Prolyl 3-hydroxylase 1 (P3H1) from chicken, a collagen-modifying enzyme, posed a problem of mixed chemistry. The site consisted largely of loops in which prolines and other hydrophobic residues were interspersed with acids, bases and exposed backbone, so a binder had to cover the nonpolar surface without leaving polar groups short of partners. The binder was an antibody Fv. All the structures and binding outcomes described here were computed, and none was measured.

Target sequence: SHLVCRTAIDEKQEGRSDNSHEVHVDNCILNAEALVCVKEPPAYTFRDYSAILYLNGDFEGGAFYFTELDAKTQTAEVQPQCGRAVGFSSGSENPHGVKAVTKGQRCAIALWFTL

Starting design: VH: QVQLQQSGPRLVRPSQTLSLTCAISGDSVSSNRAAWSWIRQSPSRGLEWLGRTYYRSKWYNDYAVSVKSRITVNPDTSRNQFTLQLNSVTPEDTALYYCAREYPEYWAFDIWGQGTLVTVSS VL: QSALTQPASVSGSPGQSITISCTGTSSDVGGYNRVSWYQQHPDKAPKVLLYEVSYEPSGVSSRFSGSKSGNTASLTISGLQAEDQADYHCSSYTSSKTYVFGGGTKLTVL

The predicted pose of the binder on its target:
């Protein structure tokens, strides 16, 4: 498990647009230009399932989203909400990232499972 | 807290082997979440990644192309350390050598040793 | 020389924002979201500021932010402070399972 928090810059710096976490895959090394995800060491190839648990919801931005292998074409988005969990397979079918936090602080727990 | 402590000679003659050791405290060299790298720094070339060792059910190594024919990075699980051996050194290998922990999930070097300045000269 | 291109130096005044670029190729910066940035003060080991382009580790100021477009990654320091005066290095994972570094950028705070 892993506690992750991301804080927006103060209001004077509103408009910060950098993602809180760029698109990646949990058990392989994604190359978005070549549209491949290489499942071999040193990647954590033993991860079979992943989960994110939101610890709060009093922030703006910070949405969890899925993409195609290109790391650009969004296929789904999960709205942040305290106590909401997102579960997904760790492989190349689920590239994902976290959008910019524009106000407040986003905190979540990440979990990984091996079958 | 995780710390990396380097040791080894600071003067090496040309054509000999440069050998450095990095002792790990607060983590295990056989951790399945980390990788253990050597990086050097010189005024003319800046930071230069040399190679790494890591355990994922078995031991693996990856080496920079520029040194691949001369480098070996070995773990020592009994002493919880890893070593750098660079064969056939020339004055071009003079640099400040660092060991570092790579946390592969982040693909970055989050813990660095204190650095060892190695001079290669007659 | 260095595999990734950074400006040799940049400068700014306290309170300003500055940006340092890091340009590579499709085989490193362009292909992977595996760019990291390091701050290095004189006679000190580098300290990681960002990984995976924009991810801030615990204990690093939110004044540091990162982004990437094509083959160029950028580090932005907002609210520049005197202690930000240091060398800054970028690094990227490569298609050969190796790492490459930029040549470094000396930041001077005026």
């Amino acid at each position: 498990s892993h506690l992750v928090c991301r804080t927006a810059i103060d209001e004077k710096q509103e408009g910060r647009s950098d993602n809180s976490h760029e698109v990646h895959v949990d058990n392989c090394i994604l190359n978005a230009e070549a549209l491949v995800c290489v499942k071999e060491p040193p990647a954590y190839t033993f991860r079979d399932y992943s989960a994110i648990l939101y610890l709060n919801g009093d922030f703006e931005g910070g949405a969890f989203y899925f993409t195609e292998l290109d790391a650009k074409t969004q296929t789904a988005e999960v709205q942040p909400q305290c106590g909401r969990a997102v579960g997904f397979s760790s492989g190349s079918e689920n590239p994902h990232g976290v959008k910019a936090v524009t106000k407040g602080q986003r905190c979540a727990i990440a979990l990984w499972f091996t079958l | 807290q995780v710390q990396l402590q380097q040791s080894g000679p600071r003067l090496v003659r040309p054509s000999q082997t440069l050998s450095l050791t990095c002792a790990i405290s607060g983590d295990s060299v056989s951790s399945n979440r980390a990788a253990w790298s050597w990086i050097r720094q010189s005024p003319s070339r800046g930071l230069e990644w040399l190679g790494r060792t890591y355990y994922r059910s078995k031991w693996y190594n990856d080496y920079a192309v520029s040194v691949k024919s001369r480098i070996t990075v070995n773990p020592d699980t009994s002493r919880n350390q890893f070593t750098l051996q660079l064969n056939s050194v020339t004055p071009e290998d003079t640099a400040l050598y660092y060991c570092a922990r790579e946390y592969p999930e982040y693909w970055a070097f989050d813990i660095w040793g204190q650095g060892t300045l190695v001079t290669v000269s007659s | 020389q260095s595999a990734l291109t950074q400006p040799a130096s940049v400068s700014g005044s306290p309170g300003q924002s500055i940006t340092i670029s890091c340009t590579g190729t499709s085989s490193d910066v362009g292909g992977y979201n595996r760019v990291s940035w390091y701050q290095q003060h004189p006679d000190k080991a580098p300290k990681v500021l960002l990984y995976e382009v924009s991810y801030e580790p615990s204990g690093v100021s939110s004044r540091f932010s990162g982004s990437k477009s094509g083959n160029t990654a950028s580090l932005t320091i907002s609210g520049l402070q005197a202690e930000d005066q240091a060398d800054y290095h970028c690094s990227s994972y490569t298609s050969s399972k190796t790492y490459v570094f930029g040549g470094g950028t000396k930041l001077t705070v005026l």

The prefixes H: and L: mark the binder's heavy and light chains, and target residues carry no prefix. Numbering runs sequentially along each chain and follows no antibody scheme.

In the starting model, the heavy chain gathered around Pro41, Pro42 and Tyr44, while H:Glu105 paired with Arg47. The light chain's CDR-L1 loop lay along Ile29 to Ala32, and CDR-L2 met the stretch from Arg16 to Glu22. This design was the first running best.

Trial 1 combined H:W107L with L:G30H/Y32H, and predicted affinity stayed about level. The smaller H:Leu107 still rested on Ile29 but no longer reached Pro42. L:His32 only grazed Ile29, Leu30 and Asn31, giving up the tyrosine's packing and its hydrogen bond to Asn31, whereas L:His30 gained contact with Glu33. The pose shifted, and new heavy-chain contacts with Pro41, Pro42 and Phe46 may have offset the losses. The mutations were not kept.

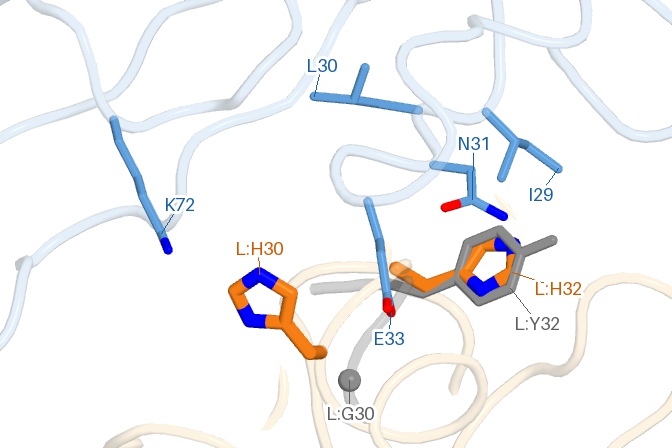
L:Y32H and L:G30H are shown with Ile29, Leu30, Asn31 and Glu33, with old side chains in gray, new ones in orange and target residues in blue. Only one of the repeated predictions is pictured each time, with dashes for its possible hydrogen bonds; the description keeps to bonds found in a majority of the models.

Trial 2, L:Y55H/E56Y, was predicted to bind more weakly. L:Tyr55 had lain against Val4 and His21, and L:Glu56 had formed a salt bridge with Arg16, but their replacements made only glancing contacts. A smaller ring and the loss of a complementary charge were both plausible costs, which this trial could not separate. The starting design remained the running best.

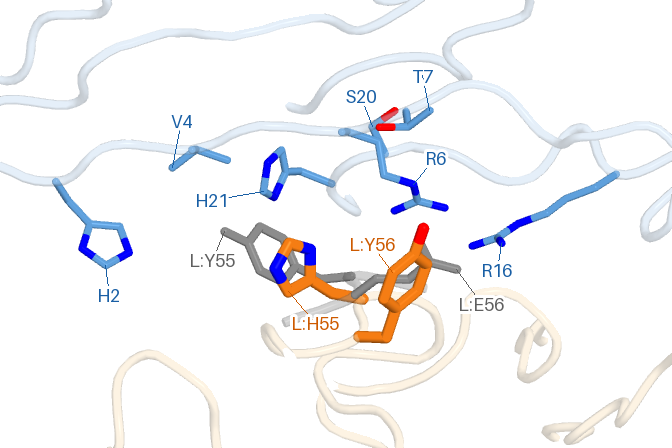
L:Y55H/E56Y is shown with Val4, Arg6, Arg16 and His21.

In trial 3, H:Y103W was joined by L:N33D/R34Y, and predicted affinity rose. The contacts explained little of this. H:Trp103 brushed Tyr44 as the tyrosine had, and L:Tyr34 lightly touched His24, Cys28, Ile29 and Leu30 where the arginine had skimmed His24 and Val25. L:Asp33 even lost a hydrogen bond to the Val23 backbone and put a negative charge beside Glu22. Elsewhere, H:Arg56 gained contact with Pro42 and the Arg16 salt bridge disappeared. All three mutations entered the running best.

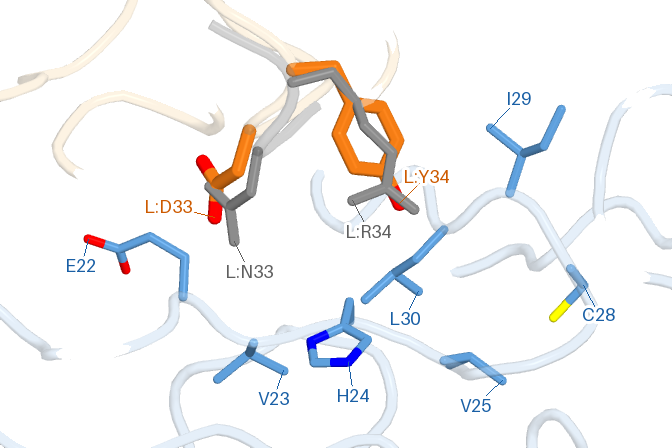
L:N33D/R34Y is shown with Glu22, Val23, His24, Ile29 and Leu30.

Trial 4 paired H:R33F with L:S54M and was expected to give a weaker binder. H:Phe33 kept the backbone hydrogen bond to Tyr44, added packing against Phe46 and removed a positive charge near Arg47. L:Met54 pressed against Asp18, Asn19 and Glu22, which the serine had scarcely met. Covering such polar residues with a nonpolar side chain may have been costly, as may the withdrawal of H:Arg56 from both prolines. Neither mutation was retained.

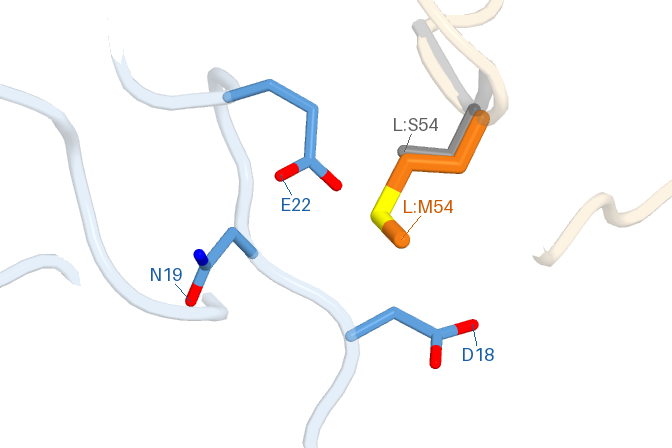
L:S54M is shown with Asp18, Asn19 and Glu22.

With L:D33N/E52Y in trial 5, predicted affinity fell sharply. The Fv adopted a different pose, in which L:Tyr52 lay on Ala34 and Val36 and L:Asn33 had no stable partner. L:Glu52 had previously formed a hydrogen bond with His21. Since the asparagine merely restored a starting residue, the bulky tyrosine was the likelier cause, although it was not tested alone. The running best was unchanged.

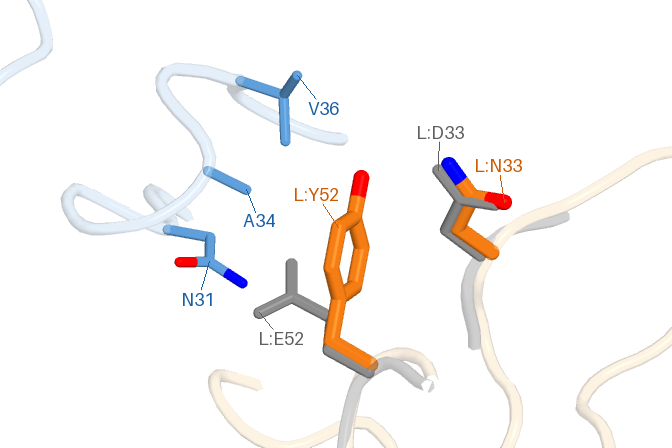
L:D33N/E52Y is shown with Asn31, Ala34 and Val36, with the old binder superimposed on the new pose.

Trial 6, H:Y60M with L:G31N, was predicted to be very harmful. The complex could not be modelled with confidence, so only the old contacts offered clues. H:Tyr60 had covered Pro41, and L:Gly31 had made a backbone-to-backbone hydrogen bond with Ala32. Aromatic rings suit proline, and glycine permits close approaches that a side chain can obstruct, so either change could have mattered. Both were discarded.

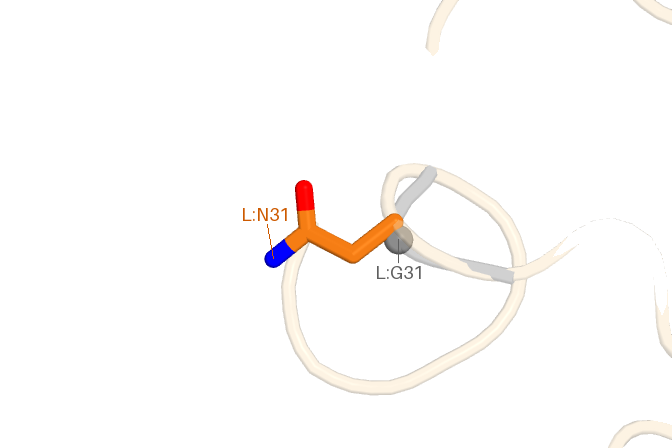
L:G31N is shown with the old binder superimposed on the new pose and no target residue near enough to draw.

Trial 7 introduced H:R33W and L:D33N, and the design was predicted to bind more tightly. H:Trp33 preserved the backbone hydrogen bond to Tyr44 and spread over both Tyr44 and Phe46, while L:Asn33 recovered its bond to the Val23 backbone. Each mutation also removed a close pairing of like charges, with Arg47 and Glu22 respectively. The Arg16 salt bridge returned, as did a hydrogen bond from H:Tyr106 to His2. Either mutation could have supplied the gain, and both were carried forward.

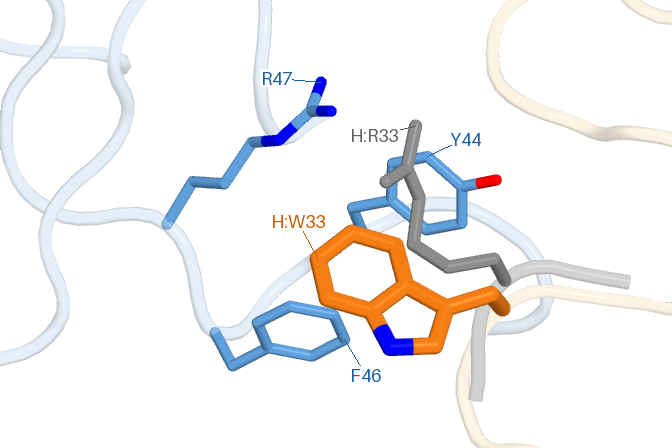
H:R33W is shown with Tyr44, Phe46 and Arg47.

The mutations of trial 8, H:Y54L and L:Y32H, were together predicted to be harmless. H:Leu54 retained little of the tyrosine's contact with Pro41 and Pro42. L:His32 stayed against Asn31 but made its hydrogen bond to the Leu30 backbone instead. That bond and new contacts elsewhere, including H:Arg56 with Tyr44, perhaps compensated for the reduced packing. The running best stood.

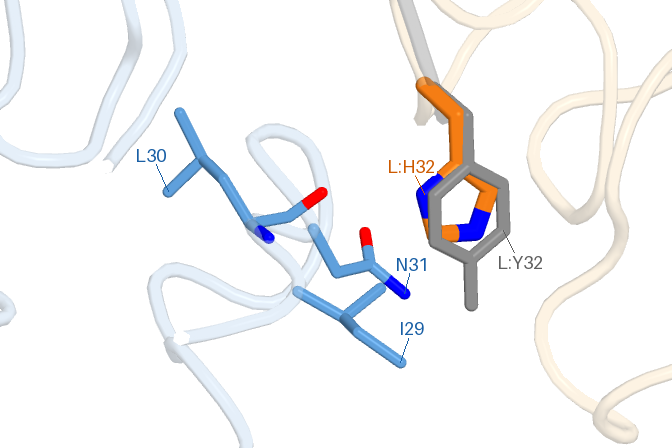
L:Y32H is shown with Ile29, Leu30 and Asn31.

Trial 9 made the single mutation H:W33E, with little change in predicted affinity. The glutamate lost contact with Phe46 but kept both the packing and the backbone hydrogen bond with Tyr44. This suggested that a large ring reaching Phe46 was dispensable, since a backbone bond can survive very different side chains. The tryptophan stayed.

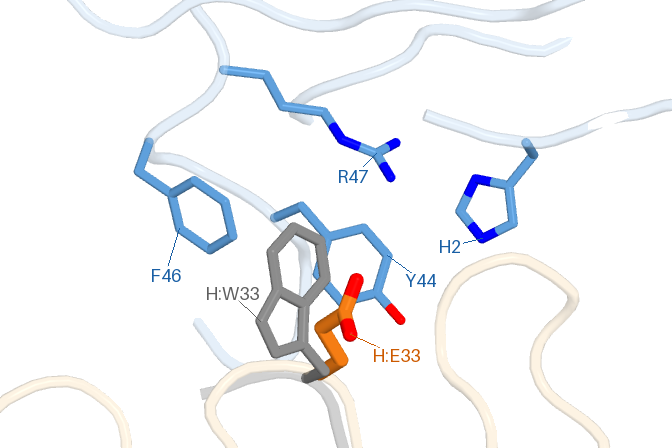
H:W33E is shown with His2, Tyr44, Phe46 and Arg47.

Trial 10, H:D27G, was expected to be neither a stronger nor a weaker binder. Neither residue had a lasting contact with the target, which fitted the indifference to removing this charge, although some contacts rearranged elsewhere. The mutation was not adopted.

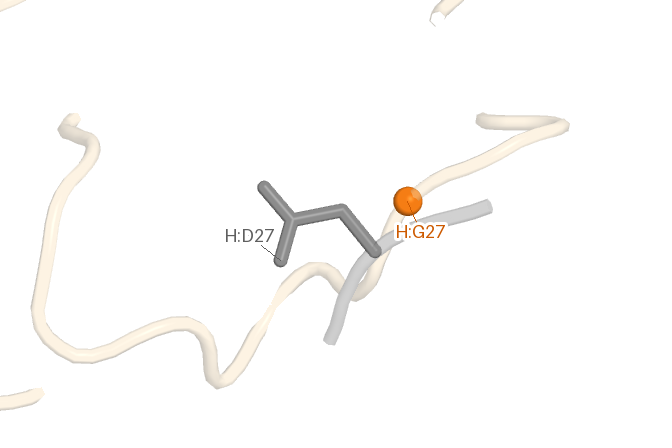
H:D27G is shown with no target residue close enough to draw.

In trial 11, H:A34Y/I111Y was predicted to be slightly helpful. Neither position engaged the target steadily before or after, so direct contacts gave no explanation. H:Tyr54 gained a hydrogen bond to the Pro41 backbone while H:Glu105 lost its backbone bond to Tyr44, possibly reflecting a small adjustment of the loops. This design became the running best.

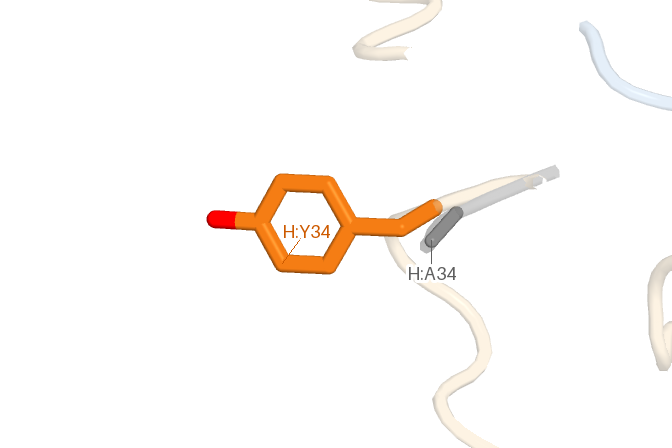
H:A34Y is shown with no target residue near enough to appear.

Trial 12 reverted two positions through H:W33R/Y111I and was predicted to bind about as tightly as the running best. H:Arg33 gave up the packing on Tyr44 and Phe46 but held the backbone hydrogen bond, and H:Ile111, like the tyrosine, had no steady partner. Apparently neither aromatic residue was essential in this background. The reversions were not kept.

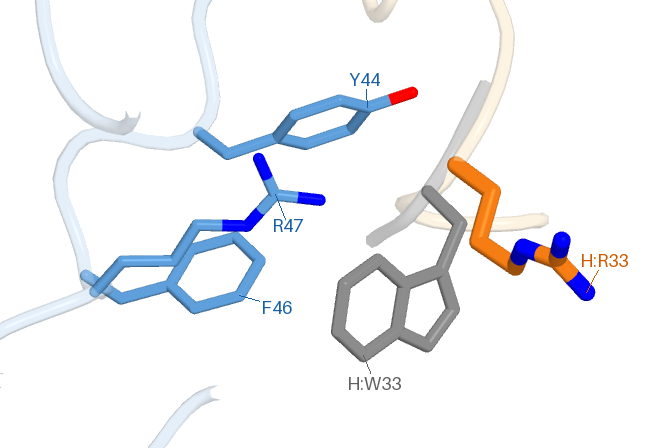
H:W33R is shown with Tyr44, Phe46 and Arg47.

L:V53H, in trial 13, left predicted affinity essentially unchanged. The valine had rested against Glu22, whereas the histidine only brushed Arg6. His21 lost its contact with L:Tyr55 but gained packing and a hydrogen bond from L:Glu52, which may have made an even exchange. The valine was retained.

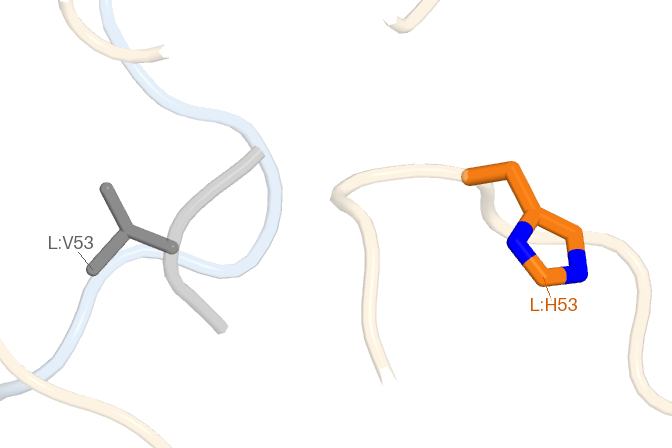
L:V53H is shown with the old binder superimposed on the new pose and no target residue within drawing distance.

Trial 14, H:E105Y, was predicted to bind more weakly. The tyrosine kept the packing on Tyr44 and Trp112, added His2, regained the backbone bond to Tyr44 and removed a like charge near Asp26. It could not, however, replace the salt bridge to Arg47, and the CDR-L1 hydrogen bonds to Asn31 and Ala32 were also lost. The charge pair seemed to be worth more than the extra aromatic surface, perhaps because it helped position the whole Fv. The glutamate remained.

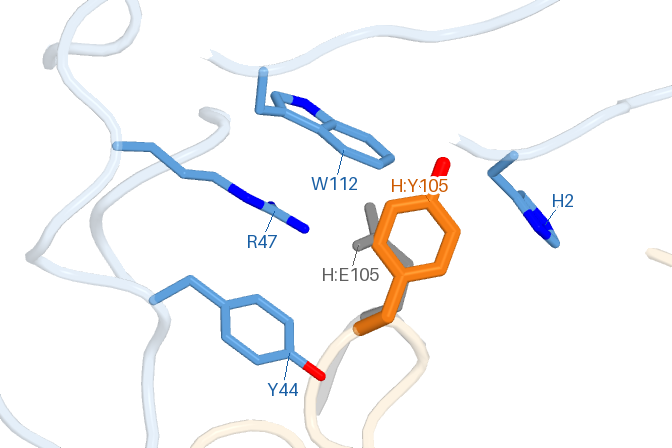
H:E105Y is shown with His2, Tyr44, Arg47 and Trp112.

The best design overall was that of trial 11, which carried H:R33W/A34Y/Y103W/I111Y and L:R34Y. It was expected to be a far stronger binder than the starting design, and its interface was modelled with moderate confidence.

Final design: VH: QVQLQQSGPRLVRPSQTLSLTCAISGDSVSSNWYAWSWIRQSPSRGLEWLGRTYYRSKWYNDYAVSVKSRITVNPDTSRNQFTLQLNSVTPEDTALYYCAREWPEYWAFDYWGQGTLVTVSS VL: QSALTQPASVSGSPGQSITISCTGTSSDVGGYNYVSWYQQHPDKAPKVLLYEVSYEPSGVSSRFSGSKSGNTASLTISGLQAEDQADYHCSSYTSSKTYVFGGGTKLTVL

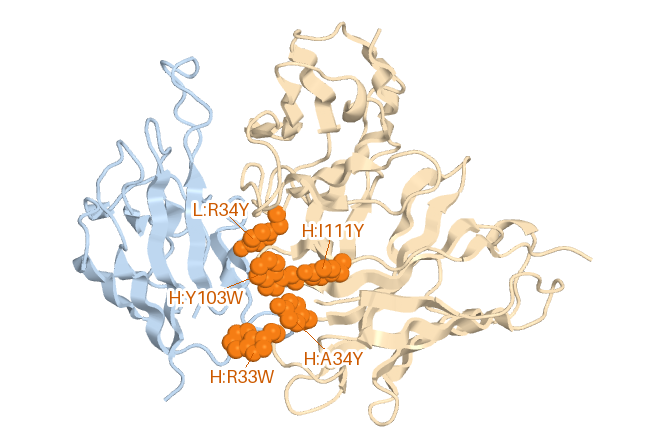
The whole final complex is shown with the target in pale blue, the binder in pale orange and the side chains that differ from the start as orange spheres.

Against this target, the predictions most directly favored an acidic side chain at H:Glu105, facing Arg47. Around it, they favored covering Pro41, Pro42 and Ile29 with rings such as those of H:Tyr54, H:Tyr60 and H:Trp107, although leucine was tolerated in place of H:Tyr54 or H:Trp107 alongside other changes. At H:33, tryptophan, arginine and glutamate all served, each keeping the backbone bond to Tyr44. H:Trp103, L:Tyr34, H:Tyr34 and H:Tyr111 came in helpful combinations, but none earned individual credit.

On the light chain, where most evidence came from combined mutations, the predictions favored the compact L:Gly31 against Ala32, a tyrosine or histidine at L:32, a neutral L:Asn33 beside Glu22, and the broad ring of L:Tyr55 over Val4 and His21. They argued against trading the polar L:Glu52, L:Ser54 or L:Glu56 for bulky, less polar residues, and against adding packing at the expense of the Arg47 salt bridge.